Q: The target is a DUF3081 family protein from Neptunomonas: MDHKLDIQTALQAFFKITQHGEKIGDDYVLDGIRANSSIDGYTVTLKDNNVEVSIFFHNKYSVETSSRGHFNQFLDTLSLINKKDYE

The starting antibody Fv, numbered sequentially along each chain, is: VH: EVQLVESGGALVQPGRSLRLSCAASGFTFSYQEMHWVRQAPGKGLEWVSGIESDGSTMGYADSVKGRFTISRDNAKNSLYLQVNSLRAEDTALYYCVKFPSLERNPSGRWEARFYWGQGTLVTVSS VL: DIVMTQFPLSLPVTPGEPASISCRSSQSPLDENEFMSVDWYLQKPGQSPQLLIYLTSFRASGVPDRFSGSGSGTDFTLKISRVEAEDVGVYYCMQSLGSFTFGQGTRLEIK

Here is the predicted structure of the unmutated complex.
Amino acid sequence: MDHKLDIQTALQAFFKITQHGEKIGDDYVLDGIRANSSIDGYTVTLKDNNVEVSIFFHNKYSVETSSRGHFNQFLDTLSLINKKDYE
Amino acid sequence: EVQLVESGGALVQPGRSLRLSCAASGFTFSYQEMHWVRQAPGKGLEWVSGIESDGSTMGYADSVKGRFTISRDNAKNSLYLQVNSLRAEDTALYYCVKFPSLERNPSGRWEARFYWGQGTLVTVSS
Amino acid sequence: DIVMTQFPLSLPVTPGEPASISCRSSQSPLDENEFMSVDWYLQKPGQSPQLLIYLTSFRASGVPDRFSGSGSGTDFTLKISRVEAEDVGVYYCMQSLGSFTFGQGTRLEIK
Repeated sequence: MDHKLDIQTALQAFFKITQHGEKIGDDYVLDGIRANSSIDGYTVTLKDNNVEVSIFFHNKYSVETSSRGHFNQFLDTLSLINKKDYE
Repeated sequence: EVQLVESGGALVQPGRSLRLSCAASGFTFSYQEMHWVRQAPGKGLEWVSGIESDGSTMGYADSVKGRFTISRDNAKNSLYLQVNSLRAEDTALYYCVKFPSLERNPSGRWEARFYWGQGTLVTVSS
Repeated sequence: DIVMTQFPLSLPVTPGEPASISCRSSQSPLDENEFMSVDWYLQKPGQSPQLLIYLTSFRASGVPDRFSGSGSGTDFTLKISRVEAEDVGVYYCMQSLGSFTFGQGTRLEIK
């Protein structure tokens, strides 16, 4: 699987989702993307039904995905979230 | 209020040893990796050593490997640096540091937080 | 260890004009699930360092929007759109891939 992740896009989306999304338990949800952060603050996770991305503040990340197509759609969704104005 | 308070710096002769300490408060110390950064007088910042939250993994700058040992005591919210075989080039202000991680602020938003102490001075001269 | 090289090392700037500081890593990440990024710190005279930018482009809380960070691969830039007198100090980039390494610092002065 292609593991190339644009970290800047993912983190920007994380901040938008946690700022504007609906809190459900320990997670935030916006436009079909679920976001959370670890208790220690060193791991950020973004996921939908098919893809889970984790970013570790020691400059590592992981991608769990059912397919390259689902991963590309996930990335497109993050980019759309970053472009939208939320109120 | 977050505080990182370093101690143990002194004036010592080359070849001697010191134990630097850092007392942490105002955050959950046991969740955080911790670091020592030093700054020689009039010089830049130099990372010295880091230790993971559970103490299982330590890192050292090449300039101090084999001479310095980092440790922590999570029950005492304390970070330590054993500095052995001191040399003149180890003269510096030693900071206790927590590098950025995400923390929730009081309003419920996530933001990056980092902490630096005021430092403890180690002077090595003959 | 990864070496971080900053340039320029000394940066005299007229107030109100832009400034740009570059930071270059000596190597790229070794594994495909690694990435290079930098944090930027400002150490004002007589003070401990303060965080300006983390993870290449994200401003820390309270940092004015005239500060911006960018970069990819091994090349990173801090820009100040209009320098103010309070921006005087030494700017450091830092990387945290595997180990932690600061650049040698850029001293910004008002000329």

A: All structures and binding effects here are computed predictions, with no laboratory measurement behind them.

Q: The first candidate pairs VL E34H with VL S37L. The glutamate rests against target K60, and the serine grazes target N59. What happens?

A: It is predicted to bind much more weakly. No reliable pose emerges, so neither replacement can be singled out.

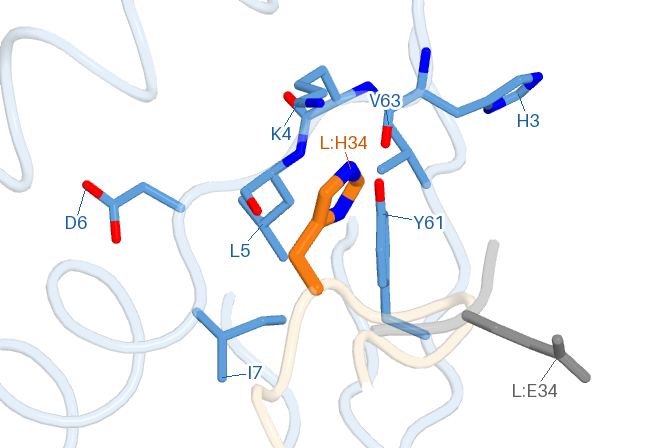
VL E34H overlaid on the earlier pose near target K4, I7 and Y61, with the old side chain gray, the new one orange and the target blue. Dashes in these pictures mark polar contacts in a single prediction; a bond that most other predictions lack is treated as absent in the text.

Q: What about VH W110R with VL Y54R? The tryptophan lies against target F14, T18 and S37, and the tyrosine against target F15.

A: That brings a large predicted loss and no dependable placement. Charged arginines probably make poor substitutes for aromatic rings against this helix's phenylalanines.

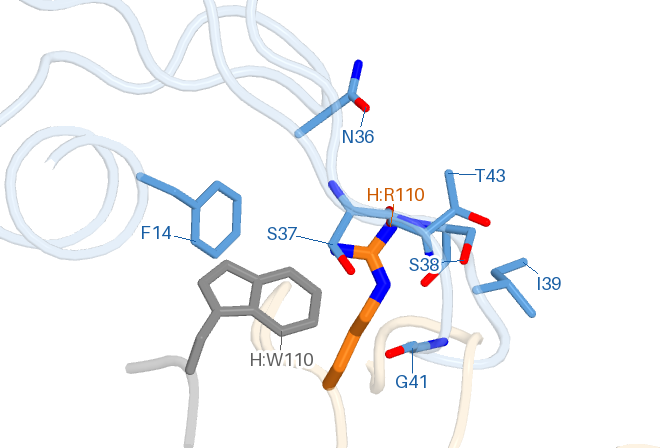
VH W110R overlaid on the earlier pose near target F14, S37 and I39.

Q: And VL N33W with VL S96H? The asparagine shares a backbone hydrogen bond with target Y61, while the serine bonds to target N59.

A: The modelled interaction gets far weaker. The new contacts are uncertain, but bulkier side chains may crowd this target strand.

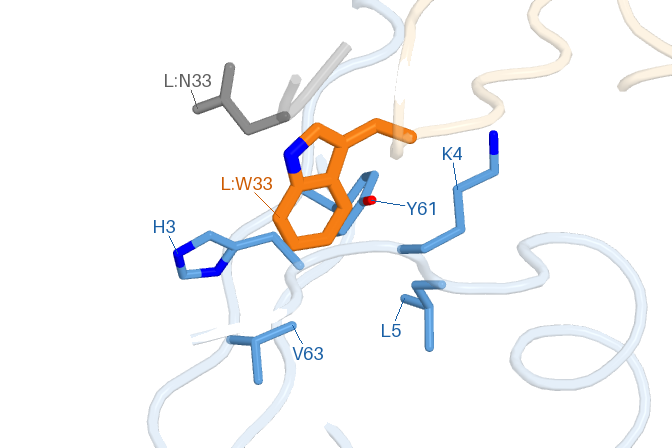
VL N33W overlaid on the earlier pose near target H3, L5 and Y61.

Q: Next come VH E33A and VH W110L. The glutamate touches target Y42 and hydrogen-bonds to target H58; the tryptophan covers target F14, T18 and S37.

A: This candidate is predicted to bind more tightly and becomes the current lead, carrying both replacements forward. Leucine keeps the tryptophan's partners and adds target Y28, while alanine only brushes target Y42. Hydrogen bonds form from VH F99 to target Y42 and from VH S101 to target D40, though VH Q32 loses its bond to target Y42. Smaller side chains may let the loops settle differently, but the credit cannot be divided.

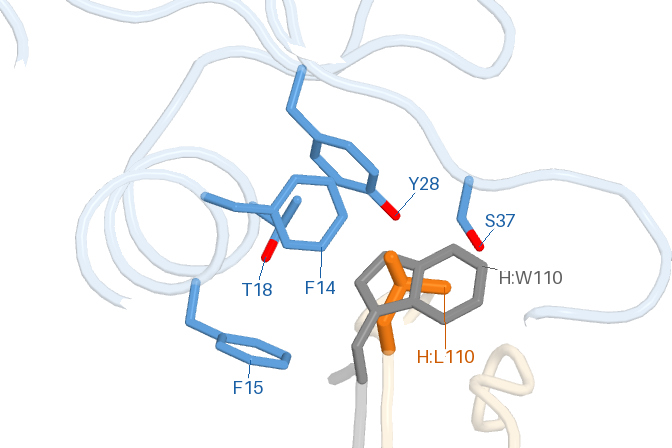
VH W110L beside target F14, T18, Y28 and S37.

Q: What does VH M58I do, at a CDR-H2 position with no lasting target contact?

A: Predicted binding is essentially unchanged, so the current lead stays. Isoleucine also makes no lasting contact, which probably explains the indifference.

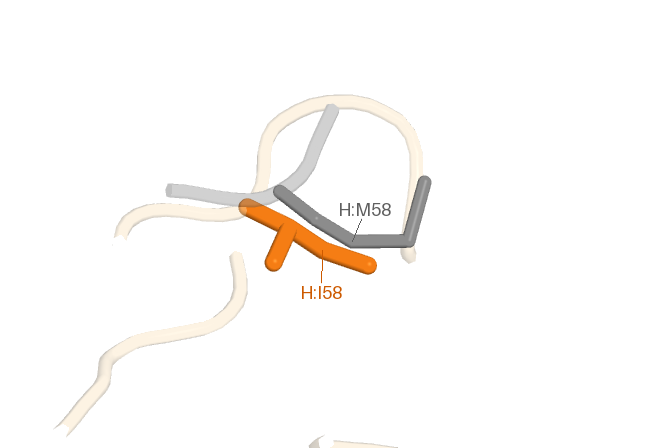
VH M58I, with no target residue near enough to draw.

Q: How about VH Y31R with VL S37H? The tyrosine leans on target I39, and the serine now hydrogen-bonds to target N59.

A: A large predicted loss follows, without a trustworthy pose. Arginine may suit the nonpolar isoleucine poorly, or histidine may not fit where serine does.

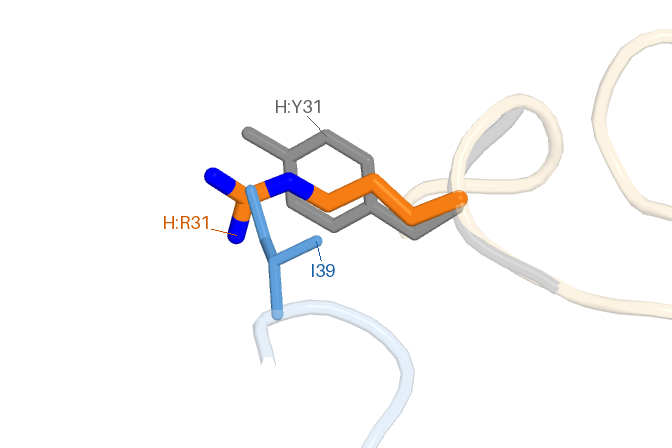
VH Y31R overlaid on the earlier pose near target I39.

Q: VH F114D replaces a CDR-H3 phenylalanine that has no persistent contact with the target. How does it fare?

A: The modelled interaction gets stronger, and this becomes the current lead. Aspartate stays off the target too, but VH Y31 regains contact with target D40, and VH Q32 hydrogen-bonds to target Y42 and the backbone of target D40. The effect is presumably indirect, perhaps through loop positioning.

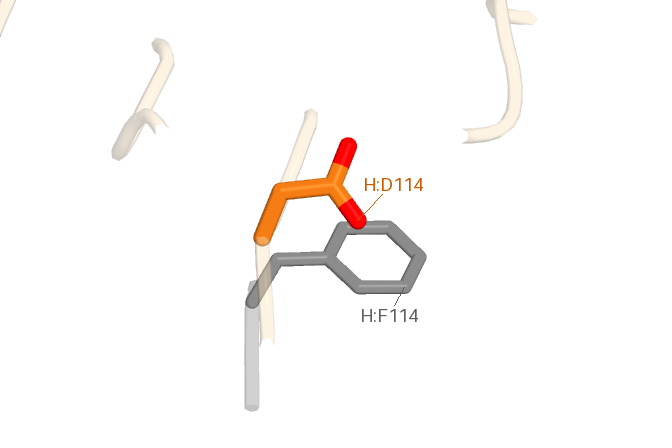
VH F114D, with no target residue near enough to draw.

Q: What of VH P100D with VH L102N? The proline skims target Y42 and F57. The leucine nestles against target F14, F15, G41 and F57, sharing a backbone hydrogen bond with the glycine.

A: The pair is predicted to bind far more weakly and has no convincing pose. Putting polar groups into an aromatic patch likely costs them their contact with water for little return.

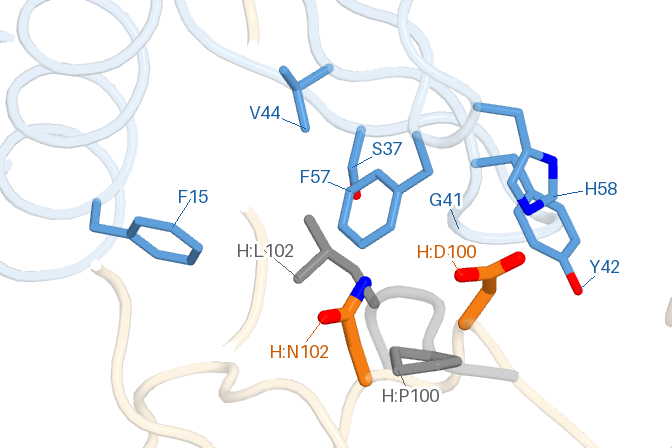
VH P100D and VH L102N overlaid on the earlier pose near target F15, G41, Y42 and F57.

Q: Suppose that leucine changes through VH L102F, alongside VL T56R, whose threonine just reaches target Q8?

A: The predicted loss is large. Phenylalanine keeps the backbone bond but trades target F14 for V44, and arginine only grazes target Q8. VH L110 also loses target T18. The ring may fit awkwardly, though either replacement could contribute.

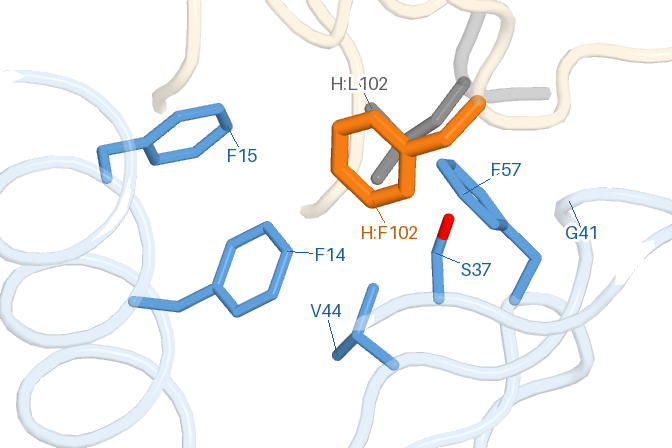
VH L102F among target F14, F15, V44 and F57.

Q: And VH P100T with VH R109N? The proline lightly touches target Y42 and F57, as the arginine does target Q19.

A: The modelled interaction holds about level, and neither is kept. Threonine rests on target F57, asparagine has no stable partner, and VL S96 gains a bond to target H58. Both original side chains seem dispensable, at least in this combination.

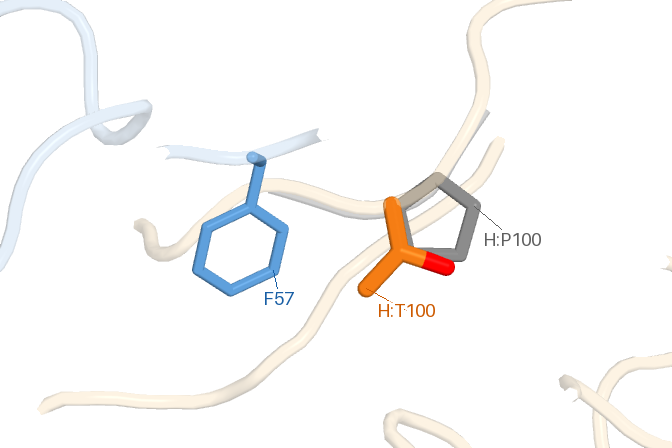
VH P100T beside target F57.

Q: What about VH L102I alone, changing the leucine against target F14, F15, G41 and F57 to its isomer?

A: It is predicted to bind much more weakly. The backbone bond survives, but packing shifts from target F14 and G41 to target S37 and V44, and VH Q32 loses its bonds to target D40 and Y42. Isoleucine branches nearer the backbone, so shape appears to matter beyond hydrophobicity.

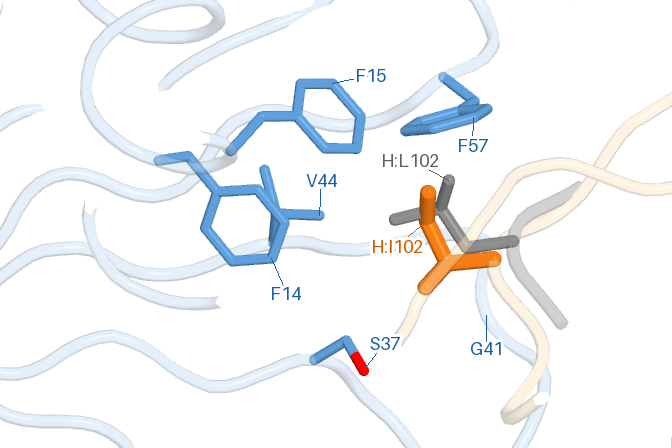
VH L102I among target F14, F15, S37, V44 and F57.

Q: And VH L102F by itself, starting from those same leucine contacts?

A: The modelled interaction gets weaker, though less severely than with VL T56R included. The ring meets target F14, V44 and F57, while target F15 loses contact with this position, VL Y54 and VL F58. The extra bulk probably disturbs packing shared by both chains.

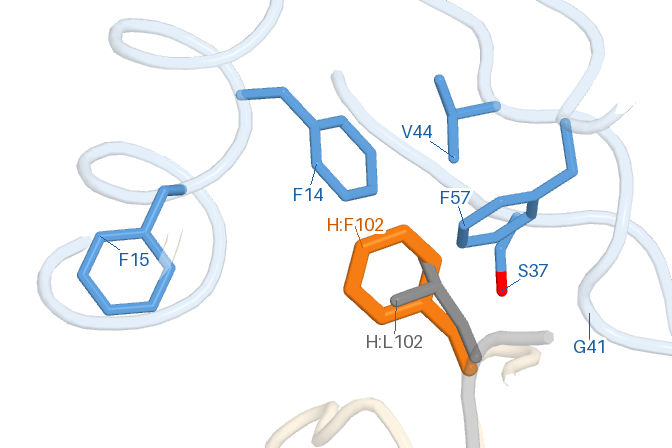
VH L102F beside target F14, F15, V44 and F57.

Q: Another candidate combines VH R109K and VL Y54G. The arginine brushes target Q19, and the framework tyrosine presses on target F15.

A: The result is a large predicted loss. Lysine skims target Q19 and Y28, while glycine makes no lasting contact. Removing the tyrosine ring is the likelier cause, since the earlier candidate with VH R109N tolerates losing the arginine.

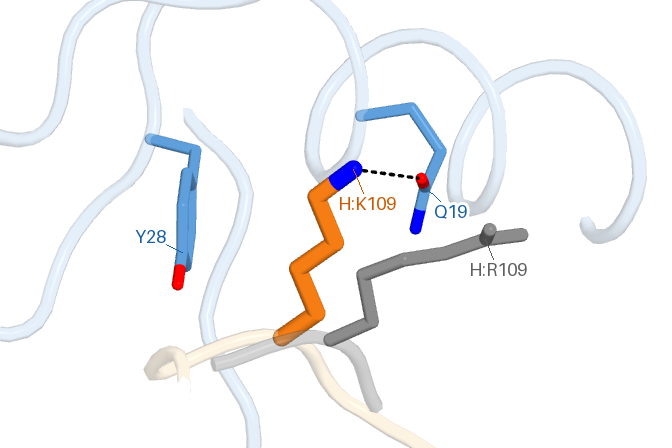
VH R109K near target Q19 and Y28.

Q: What follows from VH R104E with VL N33D? The arginine hydrogen-bonds to target Y28, and the asparagine's backbone to that of target Y61.

A: Predicted binding stays about the same, as does the current lead. Glutamate forms a salt bridge with target K23, and aspartate preserves the backbone bond. VH R109 and VH L110 gain hydrogen bonds, but VH Q32 loses those to target D40 and Y42, so the changes may cancel.

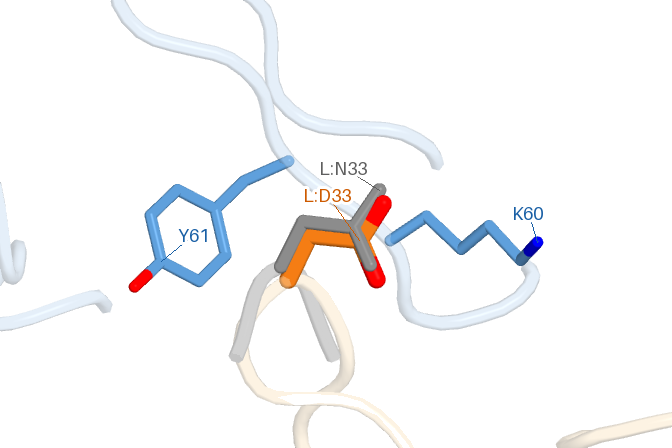
VL N33D beside target K60 and Y61.

Q: How does VL S37D do with VL T56R? The serine hydrogen-bonds to target N59, and the threonine grazes target Q8.

A: The modelled interaction becomes much weaker, leaving the pose unresolved. Leucine, histidine and aspartate at VL position 37 all accompany large predicted losses, suggesting a need for something small and neutral, although none appears alone.

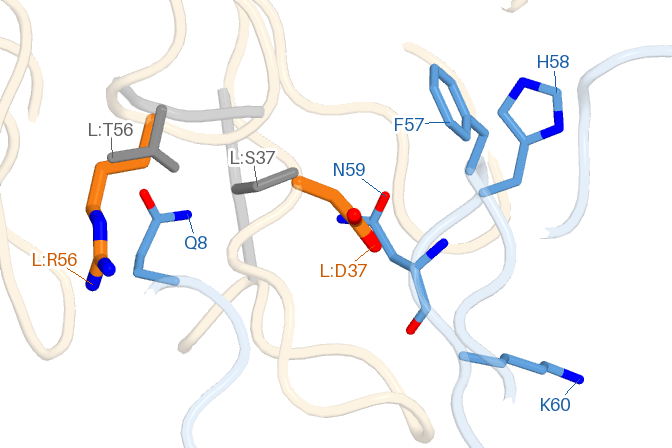
VL S37D and VL T56R overlaid on the earlier pose near target Q8, F57 and N59.

Q: And VH G108L with VL L55E? The glycine just reaches target Y28. The leucine sits against target L11 and F57, with its backbone bonded to target Q8.

A: This candidate is predicted to bind far more weakly. The new VH leucine finds no stable contact. Glutamate retains target Q8 and L11 but loses target F57, and VH Q32 again loses its bonds. A charge beside that nonpolar patch is a plausible cause.

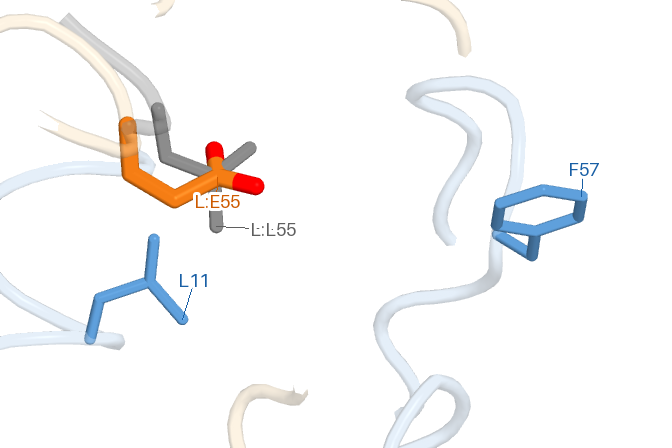
VL L55E beside target L11 and F57.

Q: Which design is best overall?

A: The current lead, carrying VH E33A, VH W110L and VH F114D. It is predicted to bind much more tightly than the start, with moderate confidence in the modelled interface. Its sequence is: VH: EVQLVESGGALVQPGRSLRLSCAASGFTFSYQAMHWVRQAPGKGLEWVSGIESDGSTMGYADSVKGRFTISRDNAKNSLYLQVNSLRAEDTALYYCVKFPSLERNPSGRLEARDYWGQGTLVTVSS VL: DIVMTQFPLSLPVTPGEPASISCRSSQSPLDENEFMSVDWYLQKPGQSPQLLIYLTSFRASGVPDRFSGSGSGTDFTLKISRVEAEDVGVYYCMQSLGSFTFGQGTRLEIK

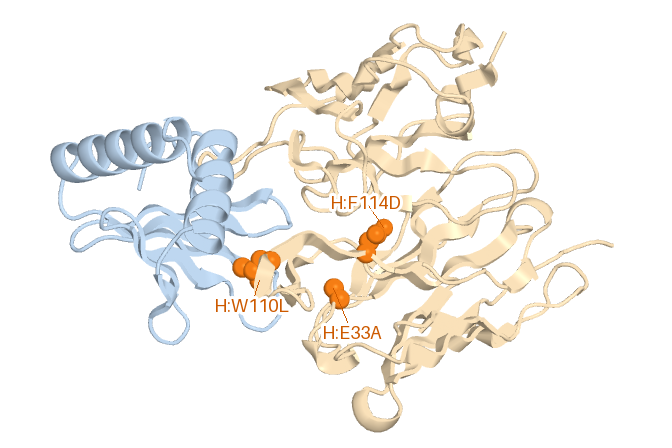
The whole final complex, with the target pale blue, the binder pale orange and side chains that differ from the start as orange spheres.

Q: What does this target want from a binder?

A: The predictions favor well-fitted nonpolar side chains over target L11, F14, F15 and F57: leucines at VH 102, VH 110 and VL 55, with aromatic rings at VL 54 and VL 58. At VH 102, leucine is preferred to both isoleucine and phenylalanine.

Around that patch, they favor keeping the backbone bonds from VL N33 and VL F35 to target Y61 and N59, and small serines at VL 37 and VL 96 to bond with target N59. VH Y31 and VH Q32 engage the target loop from I39 to Y42, apparently helped indirectly by VH D114, and alanine suits VH 33 when paired with VH L110.

They disfavor charge against the nonpolar patch, removing the VL Y54 ring, and bulk near target N59, though these lessons rest on paired replacements.